A protein surface that mixes oily and charged groups poses an awkward chemical problem. Covering its leucines and isoleucines is favorable, but stripping water from the arginines and glutamines beside them has a cost. The target here, a TetR/AcrR family transcriptional regulator, presented that mixture on a largely helical surface.

The target sequence: MSALNEESRQIVASLAQRVGPDADTARIAQAIVSTLQAIDAALTPIIGQQGVAALYRRSLHLCASRHPRVAHLSDRVQASLDLKALDSVLVTESEADALLFGEVMLTTFYELLTTLIGPSLTARLLRDVWTPSLSDTSAQENSP

The starting design, an 89-residue minibinder: SLSVKKENGIYTVTFSDGSTVTVPESVIESFGKNADVFKALDEASEKDRKNLFSLAEKLKENGVSKELDLDEMLDKMLKTREELVKENQ

Here is the predicted structure of the unmutated complex.
């Protein structure tokens, strides 16, 4: 049994929250891109932009090999921090396929990082990613 | 408590549990701008911190060379980690 079951539910719920009700594909793509931007902000200070891009590329490879329904999207997306390419690809998909890709990609990325650095540190580093309103706000709880 | 020391161009971060990591100046400058990252690292185990900085170092060594080299490096790290997980089951 993987420790990722609870985190996978959190990731899926966070994406659903960002997407909101009655979302079209453009809204879903925006939610996915926003989540990836938050991950980039959290990890780039530690592993660099090229490091984050490498993890994205590996995650896309795993998505393609493990999840045939998203393989075409994974192949079309260049694994870099070029979020314009991702947005352009996602807006051409159905709502269901775009959302499935987002869920699988984010879950796969989380699993990859967890495997590399352990579940506790992964959860701590990405805590604010799953709560986008808190990560954008200079809330008093984030001040010393 | 968390502290940073510079000697001969080498930065050493000492965490609250007494363990240390050596990092380049660019990492220190980034951490100074992101207090939450320092707090997350200080709360983590020594093992997880060492894994993170080892990953960062390996990604820098391969991140600017070739895409295939990065994929092969990550695949080797993942297979090694999976073997350790299987031994602990």
């Amino acid at each position: 049994m993987s420790a990722l079951n609870e985190e996978s539910r959190q990731i899926v719920a966070s994406l659903a929250q960002r997407v909101g009700p009655d979302a079209d594909t453009a809204r879903i793509a925006q939610a996915i891109v926003s989540t990836l931007q938050a991950i980039d902000a959290a990890l780039t200070p530690i592993i660099g932009q090229q490091g984050v891009a490498a993890l994205y590329r590996r995650s896309l490879h795993l998505c393609a090999s493990r999840h045939p329904r998203v393989a075409h999207l994974s192949d079309r997306v260049q694994a870099s921090l070029d979020l314009k390419a991702l947005d352009s690809v996602l807006v051409t998909e159905s709502e269901a396929d775009a959302l499935l890709f987002g869920e699988v990609m984010l879950t796969t990325f989380y699993e990859l990082l967890t495997t590399l650095i352990g579940p506790s540190l992964t959860a701590r580093l990405l805590r604010d990613v799953w709560t986008p309103s808190l990560s954008d706000t200079s809330a008093q709880e984030n001040s010393p | 408590s968390l502290s940073v020391k510079k000697e001969n161009g080498i930065y050493t971060v000492t965490f609250s549990d007494g363990s240390t990591v050596t990092v380049p100046e660019s990492v220190i400058e980034s951490f100074g701008k992101n207090a939450d990252v320092f707090k997350a690292l200080d709360e983590a185990s020594e093992k997880d911190r060492k894994n993170l900085f080892s990953l960062a170092e390996k990604l820098k060594e391969n991140g600017v060379s070739k895409e295939l080299d990065l994929d092969e490096m990550l695949d080797k790290m993942l297979k090694t980690r999976e073997e350790l997980v299987k031994e602990n089951q």

All structures were modelled, and every verdict of tighter, weaker or unchanged binding came from computation rather than measurement. A script chose the mutations and applied them to the running best. At first that was the starting design, which could not be placed on the target with any confidence.

## Variant 1: Arg81His

Arg81His replaced a long, positive side chain in the binder's fourth helix with a shorter, mostly neutral ring. Like every residue in the starting design, the arginine had no reliable contacts. Predicted binding was about the same, and the mutation was not kept. The binder's placement remained uncertain.

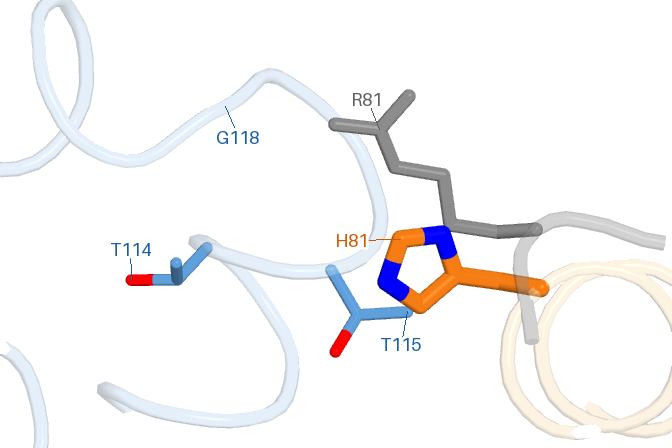
Arg81His is shown with target Thr114, Thr115 and Gly118, with the old side chain in gray, the new one in orange and target residues in blue. Here and below, any dashes link polar atoms that lie close in one sampled model; the text counts only contacts that most of the models share.

## Variant 2: Ala40Tyr, Asp71Trp, Arg81Tyr

Aromatic rings arrived at three positions without established partners: Ala40Tyr in the binder's second helix, and Asp71Trp and Arg81Tyr in its fourth. This variant was predicted to bind more weakly. Large rings can bury plenty of surface, but no dependable complex emerged, and the loss could not be traced to any one of them.

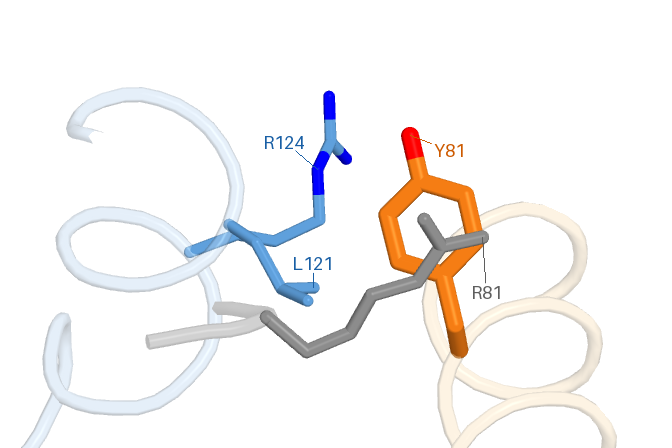
Arg81Tyr appears with target Leu121 and Arg124, with the old binder superposed on the new pose.

## Variant 3: Asp48Met, Ala56Met, Arg81Leu

Asp48Met and Ala56Met in the binder's third helix, with Arg81Leu in the fourth, traded two charges and a methyl group for larger hydrophobic side chains. The predicted effect was negative. With the binder still lacking a settled position, there were no contacts to explain why.

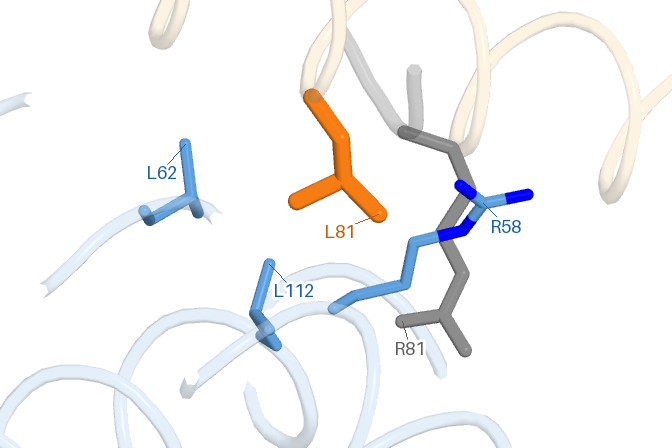
Arg81Leu is drawn with target Arg58, Leu62 and Leu112, with the two binders overlaid.

## Variant 4: Ala44Met

Ala44Met lengthened a small binder loop residue that had no known partner. The result was a predicted loss. Methionine is flexible enough to fill many crevices, but the model was too uncertain to show whether it found one.

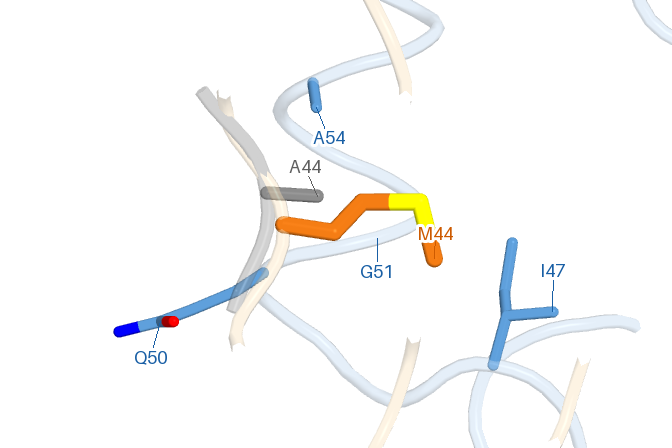
An overlay of the binders shows Ala44Met with target Ile47, Gln50, Gly51 and Ala54.

## Variant 5: Glu67Asp

Glu67Asp kept the negative charge of a binder loop residue while shortening it by one carbon. It was predicted to impair binding. Neither acid had trustworthy contacts, so the cause stayed open.

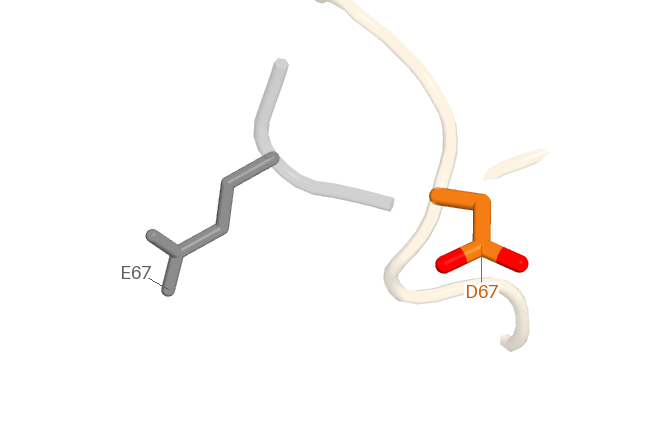
Glu67Asp is shown on the overlaid binders, with no target residue close enough to draw.

## Variant 6: Glu43Gly

Glu43Gly removed an acidic side chain, again with no established partner, from a binder loop. Binding was predicted to weaken. Glycine may have loosened the loop, though no reliable complex was available to support that idea.

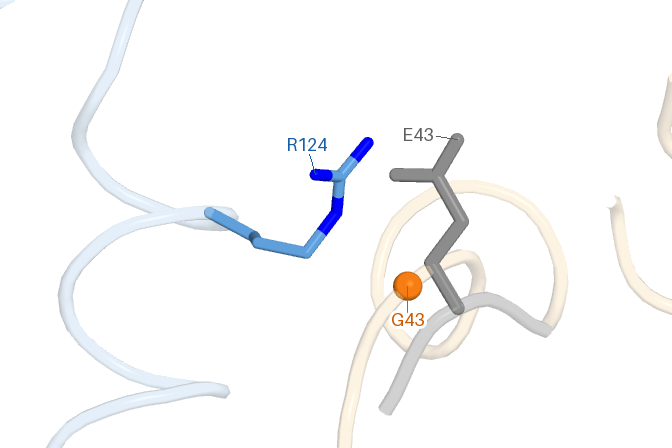
Glu43Gly is shown with target Arg124.

## Variant 7: Asp48Trp, Ala56Val, Leu74Val

Asp48Trp and Ala56Val added bulk to the binder's third helix, while Leu74Val trimmed its fourth. Together they gave a predicted loss, and the starting design remained the running best. Valine branches close to the backbone and tends to suit helices poorly, which might have contributed, but the interface was still undefined.

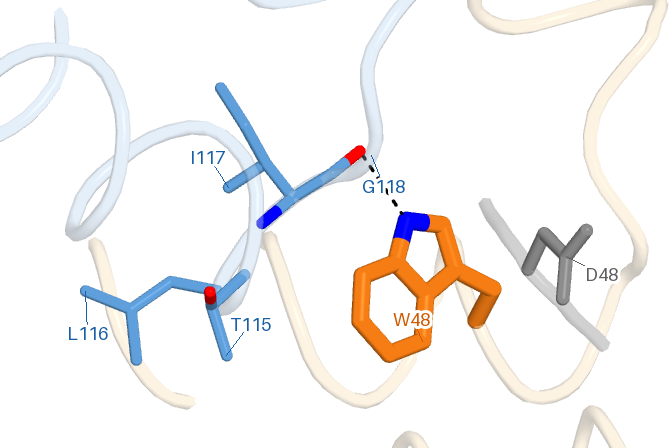
Asp48Trp appears on the overlaid binders with target Thr115, Leu116, Ile117 and Gly118.

## Variant 8: Met73Phe

Met73Phe exchanged a flexible side chain in the binder's fourth helix, with no assignable contacts, for a rigid aromatic ring. The variant was predicted to bind far more tightly and became the running best.

The binder now had a well-defined position, with Phe73 lying against target Gln50 and Gly51. Glycine leaves an open patch on a helix, and a flat ring plausibly covered it better than methionine could, helping the rest of the binder to settle.

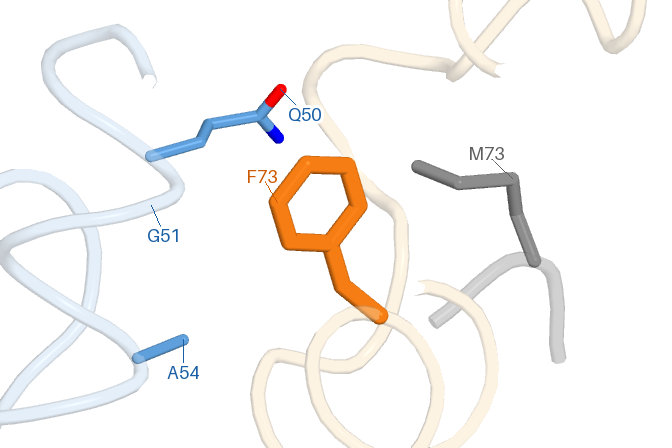
Met73Phe is shown with target Gln50, Gly51 and Ala54, with the old binder superposed on the new pose.

## Variant 9: Asp36Tyr, Leu52Ile, Asp71Glu

Asp36Tyr, in the binder's second helix, removed a charge that sat near the similarly negative target Asp128. Leu52Ile reshaped a third-helix residue touching target Ile46 and Leu121. Asp71Glu lengthened a fourth-helix acid that formed salt bridges with target Arg57 and Arg58. The predicted loss was large.

Tyr36 rested against target Ala42 and Asp128, and Ile52 added target Ile117 to its neighbors. Glu71, however, kept only the salt bridge to Arg57, and binder Ala44 lost touch with target Leu121. A longer acid may have fitted the arginine pair poorly, although the mutations were not tested separately.

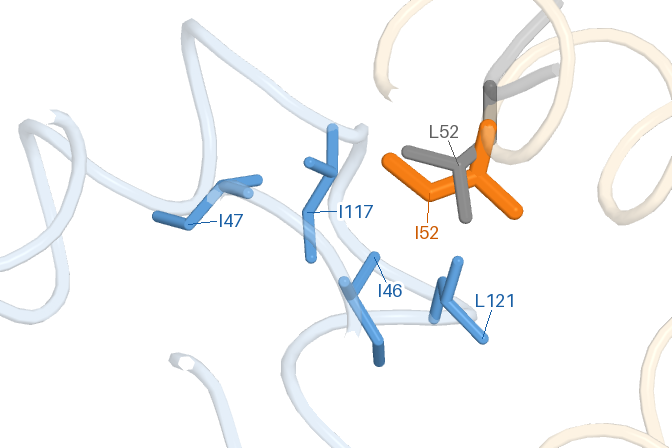
Leu52Ile is drawn with target Ile46, Ile47, Ile117 and Leu121.

## Variant 10: Lys33Gly

Lys33Gly deleted the side chain of a binder loop residue that made no consistent contact with the target. It was predicted to improve binding, and it joined Phe73 in the running best.

Gly33 only grazed target Thr44, Pro45, Ile46 and Gly48, but the interface shifted elsewhere. Binder Leu41 met target Leu121, binder Asp48 hydrogen-bonded to target Ser120, and binder Lys66 gained a backbone hydrogen bond with target Gln50. The close approach of binder Asp36 to target Asp128 disappeared, as did contacts from binder Asn34 to target Pro45 and binder Ala40 to target Arg124. Glycine's small size and backbone freedom probably let the binder reseat itself.

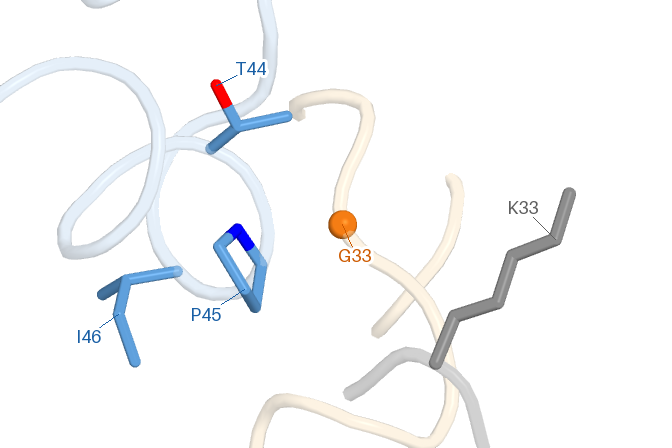
An overlay of the binders shows Lys33Gly with target Thr44, Pro45 and Ile46.

## Variant 11: Glu43Tyr, Lys66Arg, Asp71Gly

In the binder's loops, Glu43Tyr replaced an acid paired with target Arg127, and Lys66Arg altered the residue with a backbone hydrogen bond to target Gln50. Asp71Gly removed the side chain bridging target Arg57 and Arg58. The predicted effect was strongly negative.

The binder no longer held a definite position. Losing the salt bridges while putting glycine into a helix was a likely cause, but the loop mutations could have shared the blame.

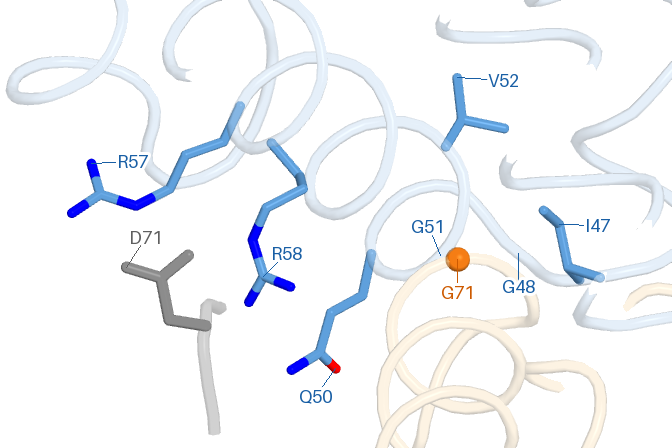
Asp71Gly is superposed on the earlier pose, with target residues including Gln50, Arg57 and Arg58.

## Variant 12: Ala40Ile, Leu74Trp, Leu78Tyr

Ala40Ile enlarged a second-helix binder residue touching target Ile46. In the fourth helix, Leu74Trp replaced a leucine nestled against target Ala54, Leu55 and Arg58, and Leu78Tyr replaced one against target Thr115 and Leu116. This variant was predicted to bind much more weakly.

Its placement also became unreliable. All three original side chains already touched the target, so there may have been no room for one or more of the larger replacements.

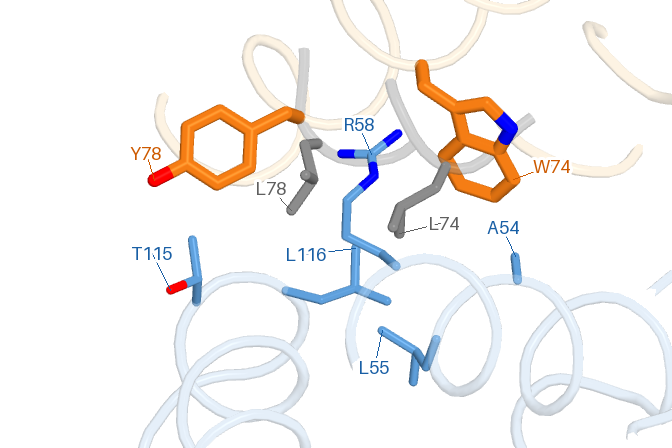
Leu74Trp and Leu78Tyr are superposed on the earlier pose, with target Ala54, Leu55, Arg58, Thr115 and Leu116.

## Variant 13: Leu70Glu

Leu70Glu put a charge into the binder's fourth helix, where leucine contacted target Ala53, Ala54, Arg57, Val77 and Gln78. A large predicted loss followed.

Glu70 stayed against the alanines and Arg57, without forming a salt bridge, and lost Val77 and Gln78. Binder Asp48 let go of target Ser120 and Leu121, while binder Ala40 and Glu43 picked up contacts around target Arg124. The likely problem was a carboxylate partly shielded from water with nothing to compensate. A nearby arginine did not make this a good place for an acid.

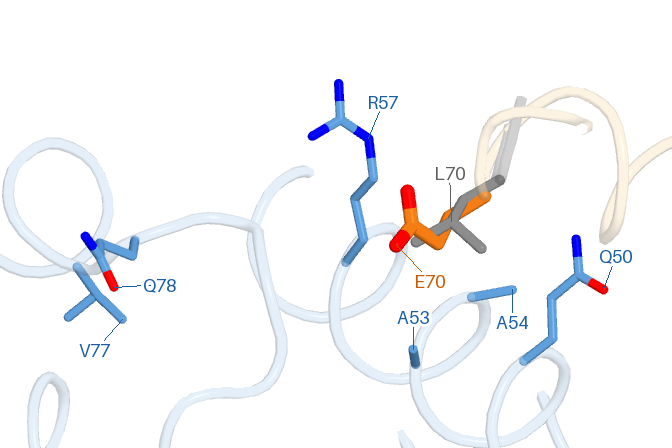
Leu70Glu is shown with target Gln50, Ala53, Ala54, Arg57, Val77 and Gln78.

## Variant 14: Asp48Glu

Asp48Glu lengthened an acid in the binder's third helix. The aspartate lay against target Leu121 and hydrogen-bonded to its backbone and to target Ser120. The mutation was predicted to impair binding severely.

Glu48 merely brushed those residues, and a new salt bridge from binder Glu43 to target Arg124 did not make up the difference. Hydrogen bonds depend on distance and angle, so the extra carbon probably carried the carboxylate out of position.

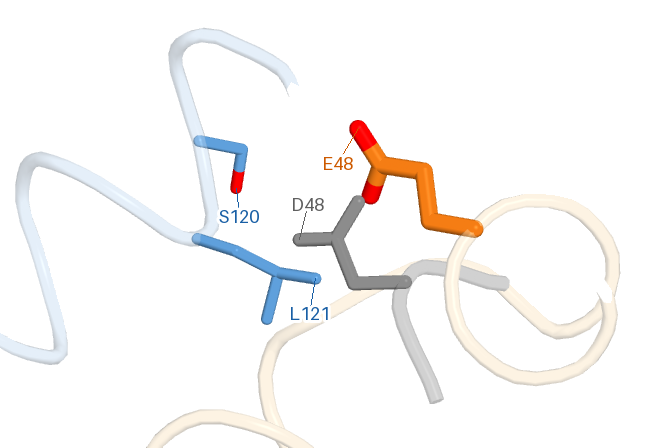
Asp48Glu appears with target Ser120 and Leu121.

## Variant 15: Leu78Ile

Leu78Ile moved the branch point of a side chain in the binder's fourth helix that touched target Thr115 and Leu116. The predicted effect was negative.

Ile78 kept Thr115 but lost Leu116, and the hydrogen bond from binder Asp48 to target Ser120 also went. The two side chains are equal in size, which suggested that leucine's shape mattered here.

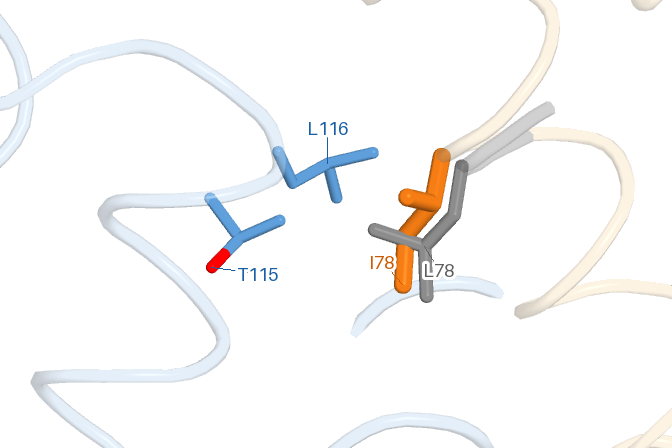
Leu78Ile is drawn with target Thr115 and Leu116.

## Variant 16: Glu43Lys, Ala56Tyr, Leu68Asp

Glu43Lys reversed the binder loop charge paired with target Arg127. Ala56Tyr enlarged a third-helix residue with no lasting target contact, and Leu68Asp changed a loop residue that had a backbone hydrogen bond with target Gln50. The combination brought a predicted gain and became the running best.

Tyr56 hydrogen-bonded to the backbone of target Ile46. Lys43 lost the salt bridge and only skimmed target Arg124, while Asp68 made just glancing contact with Gln50. Tyrosine's longer reach offered the simplest explanation, but no variant isolated it.

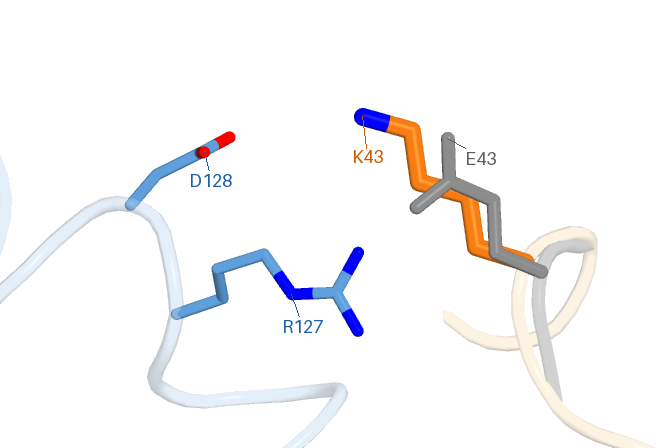
Glu43Lys is shown with target Arg127 and Asp128.

## The resulting design

The overall best was variant 16, carrying Lys33Gly, Glu43Lys, Ala56Tyr, Leu68Asp and Met73Phe. It had a confidently modelled interface and was predicted to bind far more tightly than the starting design.

Its sequence: SLSVKKENGIYTVTFSDGSTVTVPESVIESFGGNADVFKALDKASEKDRKNLFSLYEKLKENGVSKEDDLDEFLDKMLKTREELVKENQ

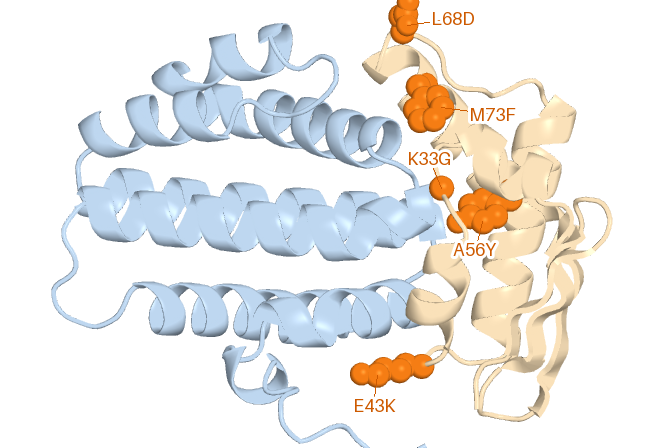
The whole final complex shows the target in pale blue and the binder in pale orange, with side chains that differ from the start as orange spheres.

## What this target wants

The predictions favored a closely fitted hydrophobic face on the binder's fourth helix. That meant an aromatic ring at position 73 beside target Gln50, and leucines at 70, 74 and 78 running from target Ala53 and Ala54 across to Thr115 and Leu116. Binder Met77 and Arg81 also met Leu116, with the arginine hydrogen-bonding to its backbone. Binder Val37, Leu41 and Leu52 covered a second oily patch around target Pro45, Ile46 and Leu121.

Among polar groups, the predictions favored short acids: binder Asp48 at target Ser120 and the Leu121 backbone, and binder Asp71 at target Arg57 and Arg58, with binder Asp75 also pairing with Arg58. They favored glycine at binder position 33 and, less certainly, tyrosine at 56.

They argued against a negative charge at binder position 70, a longer acid at 48 and isoleucine at 78. On the weaker evidence of combined mutations, they also discouraged replacing Asp71 or adding bulk at 40, 74 and 78. Preserving charge or oiliness alone did not preserve predicted binding, since side-chain length and branching counted too.